The target is a DUF2283 domain-containing protein from unclassified Candidatus Bathyarchaeota, possibly just one domain of it.

Target sequence: MEGKINFFFDEEGDVLDITFGEPRNAVAKELKNDIAIRVDPKTGEIVGIVILNFMRRFRLKKKTEKIELPVKVTITTS

Starting minibinder: SKLSEKEIMKKVIKLVSKEVEKVLKKKGKKAKKYKFKEDELGISILTSEEFTLYLVVVRTEGYLILFFILVGEDQVPRVLGVFVVPDPDAQ

Computed backbone of the complex, before any changes:
């Protein structure tokens, strides 16, 4: 992952958008439990994570959740 | 040897406890040691064959702090990012 992790919180929508590096073309892939990822379809690299209902999810007591990522996604760090 | 999921989780929580101290010092809070338990944290684990991401949320000192933590093949947790917002429900 090159560049900084950027956070954008849409307060009205209660959505936290996490972007790795500069904006790139990506395909959204919904996972479980109000989490989605954005993936570069050519490289399989994760370019972002979206957390829906961000503030709401932490007002409720919840068990640790485990979510499998799609096959062929990767993550690059420096 | 290879660590179990429980052992990795303990390492992640220990890392978060240390990193919370750093975050709060930058916010002007007094130095304080933190030792969190899993049930005190909001944890989402995104797993693949090659790596695991931990999204760990801590609610403390009037803040809501999200740690974005990567565990790769070396099984060493690393903080990739931190997001801090004032807790609207702080008491």
């Amino acid at each position: 992952m090159e560049g900084k992790i950027n956070f954008f919180f849409d307060e009205e929508g209660d959505v936290l958008d996490i972007t790795f590096g500069e904006p790139r073309n990506a395909v959204a892939k919904e996972l479980k439990n109000d989490i989605a990822i954005r993936v570069d379809p050519k490289t399989g690299e994760i370019v972002g994570i979206v957390i829906l209902n961000f503030m709401r999810r932490f007002r409720l007591k919840k068990k640790t959740e485990k979510i499998e990522l799609p096959v062929k996604v990767t993550i690059t760090t420096s | 040897s290879k660590l179990s999921e429980k052992e990795i989780m303990k390492k992640v929580i220990k890392l978060v406890s240390k990193e919370v101290e750093k975050v709060l010092k930058k916010k002007g809070k007094k130095a304080k040691k933190y030792k969190f338990k899993e049930d005190e944290l909001g944890i989402s684990i995104l797993t693949s064959e090659e790596f695991t991401l931990y999204l760990v949320v801590v609610r403390t000192e009037g803040y809501l702090i999200l740690f974005f933590i990567l565990v790769g093949e070396d099984q060493v947790p690393r903080v990739l990012g931190v997001f801090v917002v004032p807790d609207p429900d702080a008491q």

All structures and binding outcomes here are computed predictions, not measurements.

Mutant T47->V + E49->D is predicted to lower affinity sharply relative to the starting design, our initial reference. The binder's T47 lies in its first strand, pairing backbone to backbone with the target's I67 and L69 and resting against K66, while the binder's loop residue E49 has no steady partner. Valine removes a hydroxyl and aspartate shortens an acid, but the mutant has no reliable placement on the target, and neither swap can be singled out.

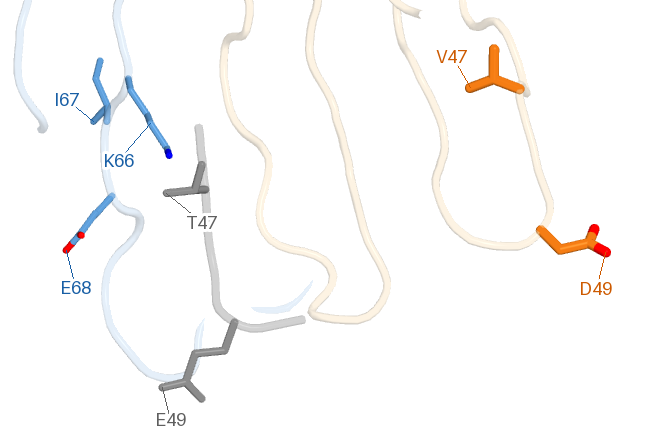
T47->V + E49->D overlaid on the earlier pose near target K66, I67 and E68, with old side chains gray, new ones orange and target residues blue. Throughout, dashed lines are the polar contacts of just the one model drawn; the description keeps to bonds found in a majority of the models.

With E5->F + E38->P + L80->Y, predicted affinity drops steeply. In the reference, the binder's helical E5 forms a salt bridge with target K66, its loop residue E38 hydrogen-bonds to target T64, and its fourth-strand L80 leans on target T77. Two acids disappear as a bulkier ring arrives, and no convincing complex forms.

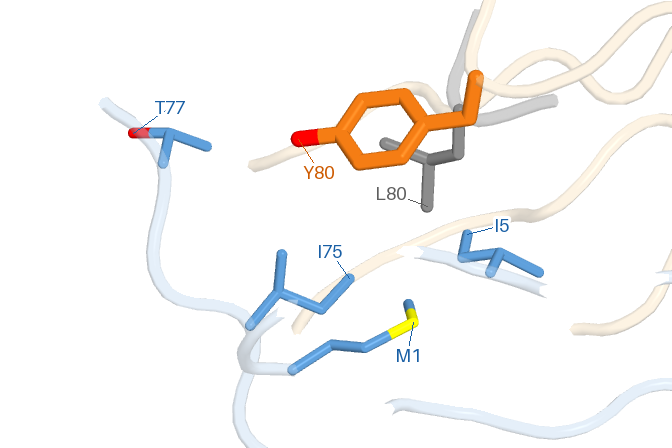
L80->Y beside target M1, I5, I75 and T77.

Against the reference, E5->S comes out far worse in predicted binding. Serine is short and neutral, so it cannot replace the salt bridge to target K66, and the binder no longer settles into a definite position. I infer that the starting arrangement depends on this glutamate, whose loss could also account for the previous mutant.

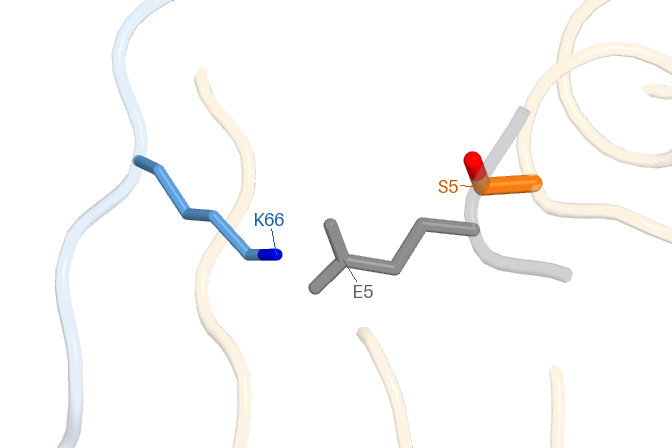
E5->S beside target K66.

Mutant A31->P + T47->V + F68->N is predicted to enhance affinity and becomes the reference. The binder's position 31, in a loop, has no steady target contact either way. Its V47 keeps the strand pairing and lies against target K66 and E68, so valine is acceptable here despite the first mutant. In the third strand, F68 touched target I5, F20 and I49, whereas the smaller N68 meets F7.

The binder also shifts: its E49 gains a salt bridge to target K72, its F51 reaches target F20 and its L53 reaches target F7, while its L46 leaves target I35 and L69. Removing the ring may permit this reseating, though no swap is tested alone.

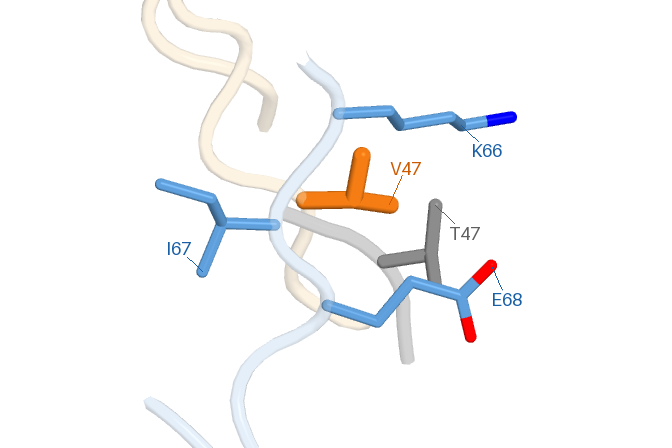
T47->V alongside target K66, I67 and E68.

The predicted affinity of L55->N increases, and it takes over as the reference. This second-strand leucine touched target L16, I18 and F54, and asparagine keeps L16 and F54. Nearby, the binder's S44, F51 and L66 pick up target F54, I5 and F9 respectively, while its L66 loses target L16 and its L80 loses target I5. A polar residue is an odd fit among such greasy neighbors. Its compactness may let the surrounding side chains settle, but the contacts do not fully explain the gain.

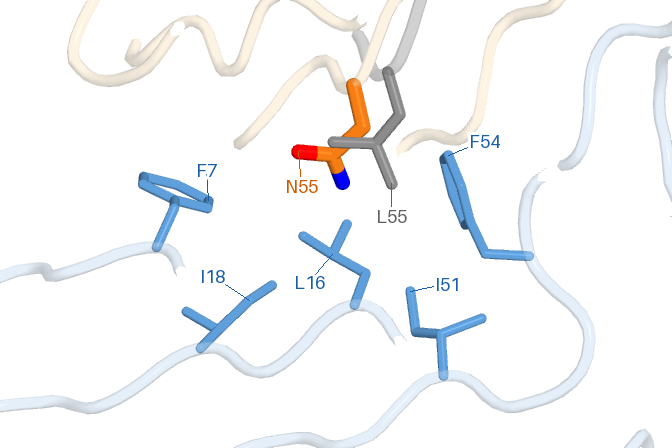
L55->N among target F7, L16, I18, I51 and F54.

Set against that reference, M9->Q + E38->V + L46->G is predicted to bind far worse. The binder's helical M9 only grazed target K66, but its E38 had come to form a salt bridge with that lysine, and its first-strand L46 sat against target I49 and I51. No dependable complex emerges. Glycine both removes hydrophobic packing and loosens a strand, making it a plausible culprit, though the lost charge may matter too.

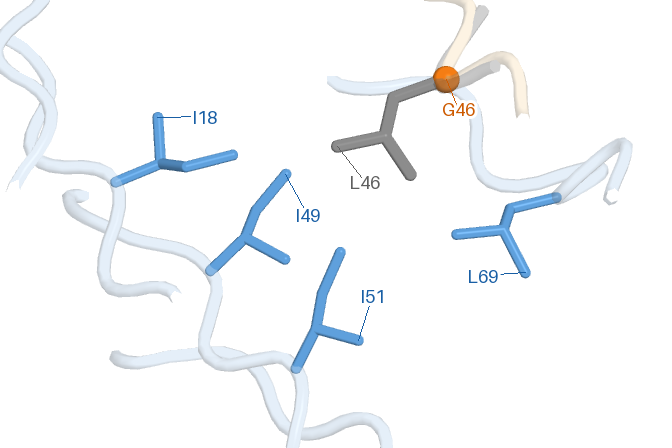
L46->G overlaid on the earlier pose, with target I18, I49, I51 and L69.

Mutant D39->N + L66->I + N68->G is predicted to lower affinity. The binder's first-strand position 39 merely moves from brushing target T64 to brushing K63. In its third strand, I66 keeps the leucine's contacts with target F9, F54 and M55 and adds F7, but G68 scarcely reaches F7, where asparagine had rested. The binder's L53 loses target F7 too, and its S44 loses target F54. Glycine may be too small to support this patch, although the swaps are not separated.

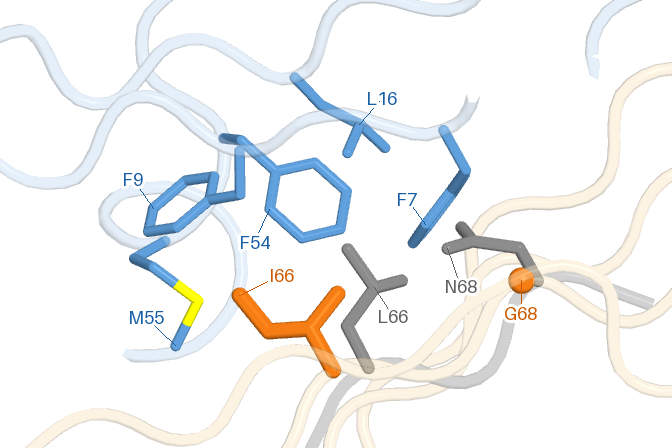
L66->I + N68->G facing target F7, F9, L16, F54 and M55.

Predicted affinity is about maintained with P86->H, and the reference stays. Proline and histidine alike only skim target E11 from the binder's fourth strand, so the position appears peripheral.

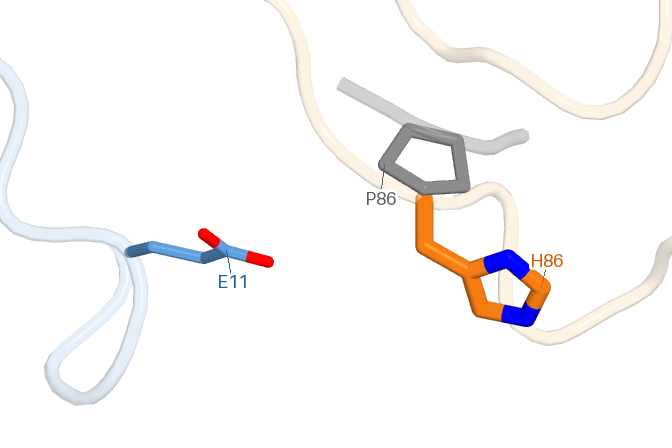
P86->H near target E11.

Compared with the reference, E38->W + N55->Q + R59->L fares far worse in predicted binding. The binder gives up its E38 salt bridge to target K66, lengthens the amide that sat against target L16 and F54, and replaces a second-strand arginine that hardly touched target F58 and R59. It finds no clear docking position. Crowding at binder position 55 is one possibility, and the missing acid is another.

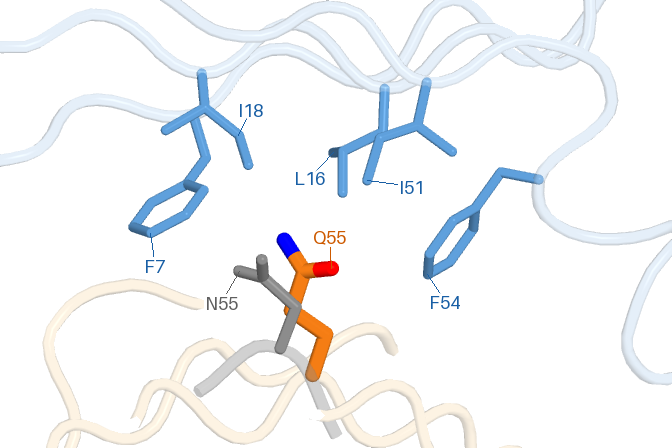
N55->Q among target F7, L16, I18, I51 and F54.

Mutant N55->F + F83->W is predicted to be strongly affinity-lowering. The binder's F55 adds target F7 and I18 to the asparagine's partners, and its fourth-strand W83 lies along target F7, F8 and F9 just as phenylalanine did. However, the target's helix loses contacts: its F54 parts from binder S44 and V57, and its M55 from binder L64. The larger rings may wedge the surfaces apart, which would fit a preference for a compact residue at binder position 55.

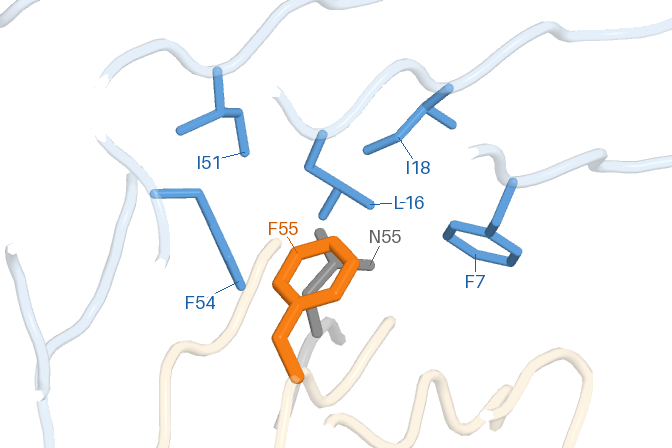
N55->F among target F7, L16, I18, I51 and F54.

For E38->R + S44->W + L53->Y, predicted affinity falls a long way. The binder's first-strand S44 touched only target F54, while tryptophan spreads across I51, F54, R57, E65 and I67 and hydrogen-bonds to E65. Against that, the binder's R38 reverses the charge that paired with target K66 and barely reaches T64, and its second-strand Y53 trades target I18 for F20. The charge reversal or added bulk could be responsible, but extra contacts evidently do not guarantee a better prediction.

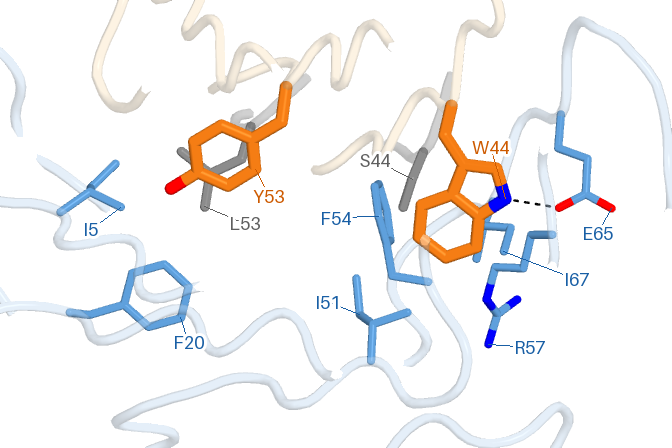
S44->W + L53->Y with target I5, F20, I51, F54, R57, E65 and I67.

Measured against the reference in prediction only, D89->N comes out equivalent and is not kept. Near the binder's C-terminus, acid and amide both just brush target R59, so the charge seems dispensable in this arrangement. New backbone hydrogen bonds from binder L41 and I43 to target K63 bring no evident benefit.

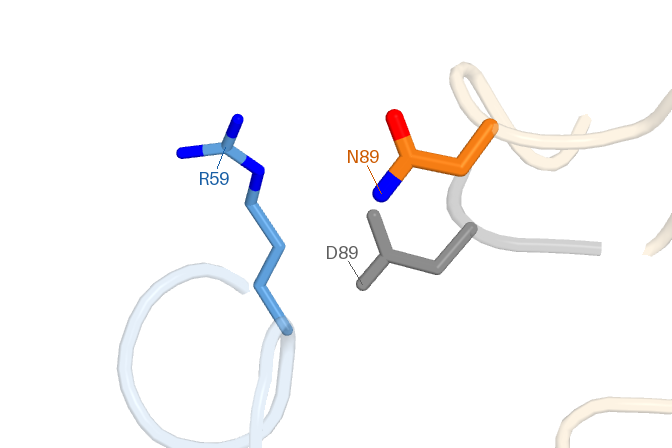
D89->N near target R59.

Mutant S44->L + G72->R is predicted to enhance affinity and is the new reference. Where serine touched target F54, the binder's L44 lies against target I51 and E65, bringing a hydrophobic side chain to a largely nonpolar patch. The binder's L66 also exchanges target M55 for L16, and its L80 regains target I5. Its loop position 72 makes no steady contact before or after, so leucine is the likelier contributor, though that remains an inference.

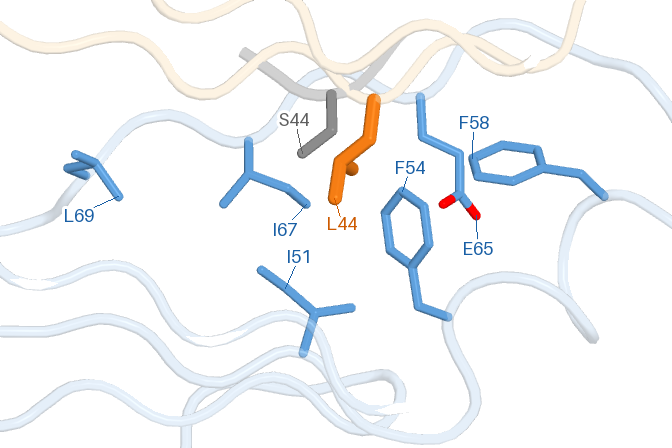
S44->L amid target I51, F54, F58, E65, I67 and L69.

The predicted affinity of L41->W + L53->V decreases. In the binder's first strand, tryptophan makes no more of target K62 and K63 than the glancing contact leucine had. The binder's L53, though, spanned target F7, I18 and F20, and the shorter valine reaches only F7. Underfilling this hydrophobic patch is a reasonable explanation, and the hydrogen bond from binder E38 to target T64 goes as well.

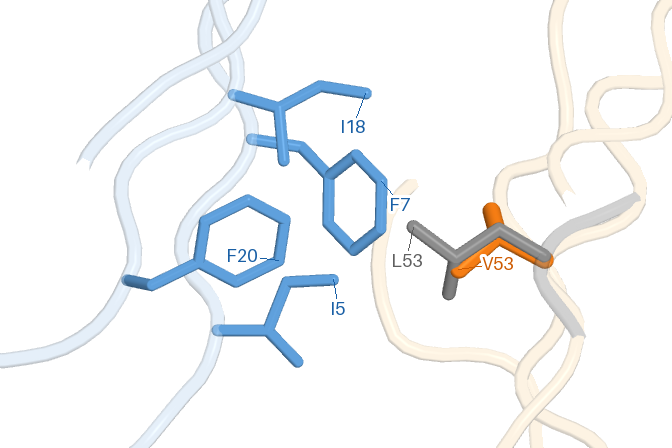
L53->V facing target I5, F7, I18 and F20.

Relative to the reference, E38->I + S48->A + L64->M is predicted to bind better, and it replaces it. The binder's I38 gives up the hydrogen bond to target T64, so an acid is not essential here by this stage. Its loop residue 48 moves from target V73 to V71, and its E49 gains a backbone hydrogen bond to V71, extending the pairing beyond the first strand. In the third strand, the flexible M64 keeps target M55 and reaches target R59, while a like-charge approach between that arginine and the binder's own R59 disappears. Any of these could help.

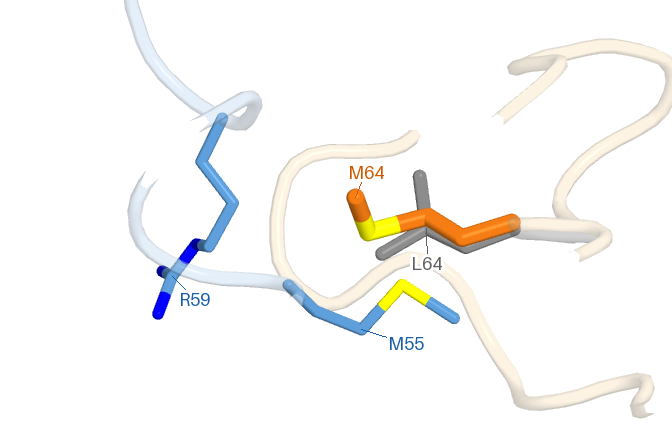
L64->M beside target M55 and R59.

Mutant E40->V + L44->Y + V47->I is predicted to enhance affinity, and all three swaps carry into the reference. The binder's L44 by now touched target I51, F54, E65 and I67, and tyrosine keeps these while adding R57 and F58 on the target's helix. An aromatic ring with a polar tip suits that mix of greasy and charged neighbors, though it cannot take sole credit. The binder's I47 retains the strand pairing and target E68 but lets go of K66. Its position 40 only grazes target K62 either way, while the adjacent D39 gains a salt bridge to that lysine.

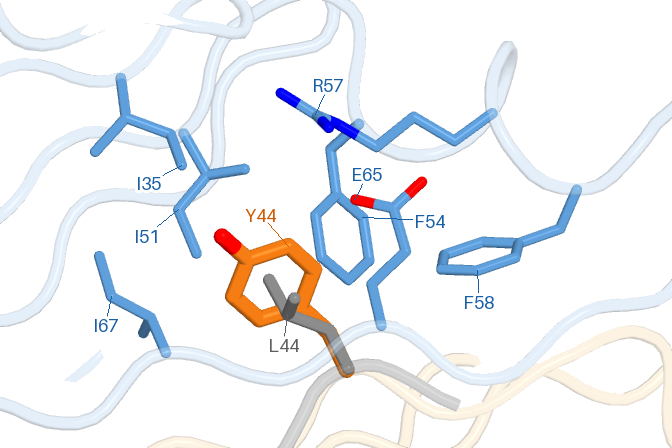
L44->Y surrounded by target I35, I51, F54, R57, F58, E65 and I67.

With L46->K + I47->T + N68->V, predicted affinity decreases heavily. The binder's L46 was nestled against target F20, I49 and I67, its I47 paired with the target's strand, and its N68 rested on target F7. The mutant cannot be placed with confidence. I suspect the lysine most, since burying a charge among hydrophobic residues is costly, and the mutant with glycine there also fared badly. Neither substitution is tested alone.

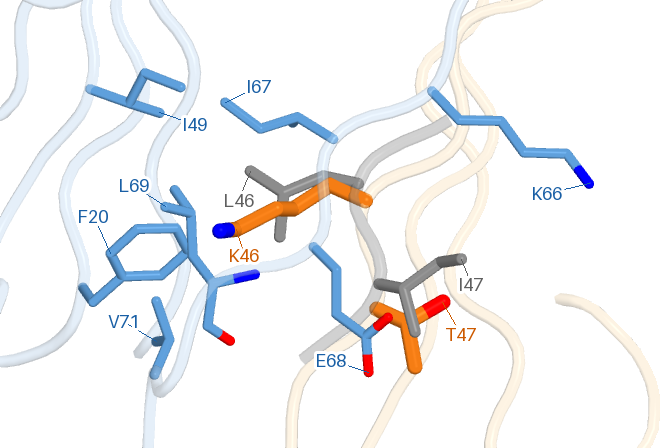
L46->K + I47->T overlaid on the earlier pose, with target F20, I49, K66, I67, E68, L69 and V71.

Next to the reference, D39->E is about equivalent in predicted binding and is not adopted. The binder keeps its salt bridge to target K62, and the longer side chain adds some packing against that lysine. Either acid seems to serve.

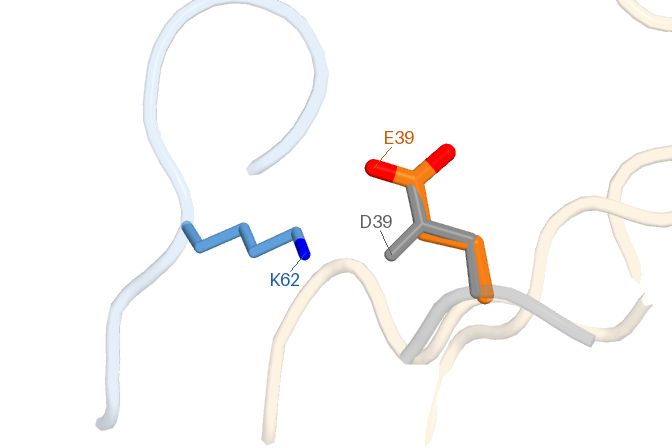
D39->E beside target K62.

Mutant I45->H + F51->W is predicted to lower affinity greatly. The binder's first-strand H45 keeps the backbone bonds to target E65 and I67 and the contact with K66, but loses T64. In the following loop, the binder's F51 sat among target I5, F20, V71 and I75, whereas tryptophan trades I5 and V71 for L69 and V73. The binder's E49 loses target P70 and its backbone bond to V71, and its L53 loses target I5. The larger ring may displace the loop, though histidine could share the blame.

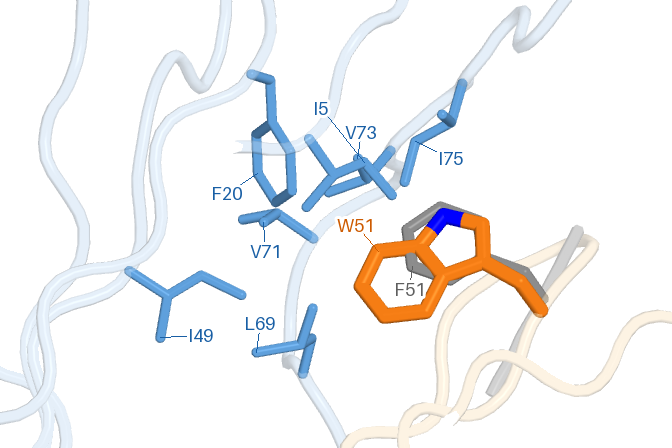
F51->W among target I5, F20, I49, L69, V71, V73 and I75.

The best design overall is the reference established by E40->V + L44->Y + V47->I. It also carries A31->P, E38->I, S48->A, L55->N, L64->M, F68->N and G72->R, has a confidently modelled interface, and is predicted to bind far better than the start.

Final sequence: SKLSEKEIMKKVIKLVSKEVEKVLKKKGKKPKKYKFKIDVLGIYILIAEEFTLYNVVVRTEGYMILFNILVREDQVPRVLGVFVVPDPDAQ

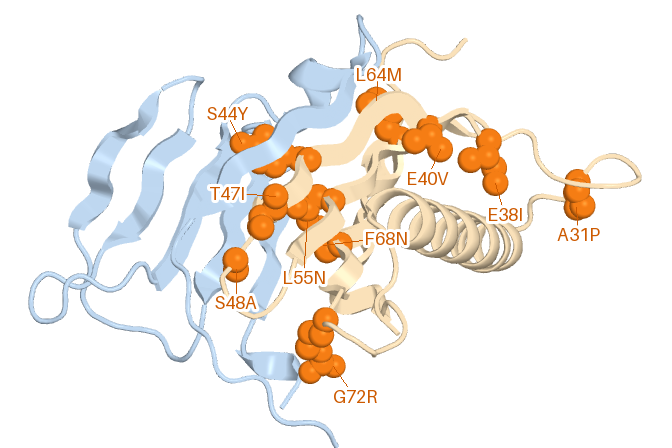
The whole final complex, with the target pale blue, the binder pale orange and side chains that differ from the start as orange spheres.

For this target, the predictions favor a binder strand that pairs with the backbone of target K63, E65, I67 and L69, continuing to V71. Along that strand, they favor isoleucine at binder positions 45 and 47, leucine at 46 against target F20, I49 and I67, and tyrosine at 44 reaching target F54, R57 and F58. Either acid at binder position 39 can meet target K62. Glutamate at binder position 5 appears important in the starting arrangement, although its salt bridge is absent from the final interface.

Across the rest of the hydrophobic face, fit seems to matter more than bulk. The favored binder has F51 and L53 covering the patch around target I5, I18 and F20, F83 along target F7 to F9, and V57, M64 and L66 against the target's helix. Compact asparagines suit binder positions 55 and 68, while the swaps tried at 86 and 89 make little difference.

The predictions argue against glycine or lysine at binder position 46, glycine at 68, valine or tyrosine at 53, glutamine or phenylalanine at 55, and tryptophan at 51 or 83. These warnings all come from combined swaps, so each is provisional.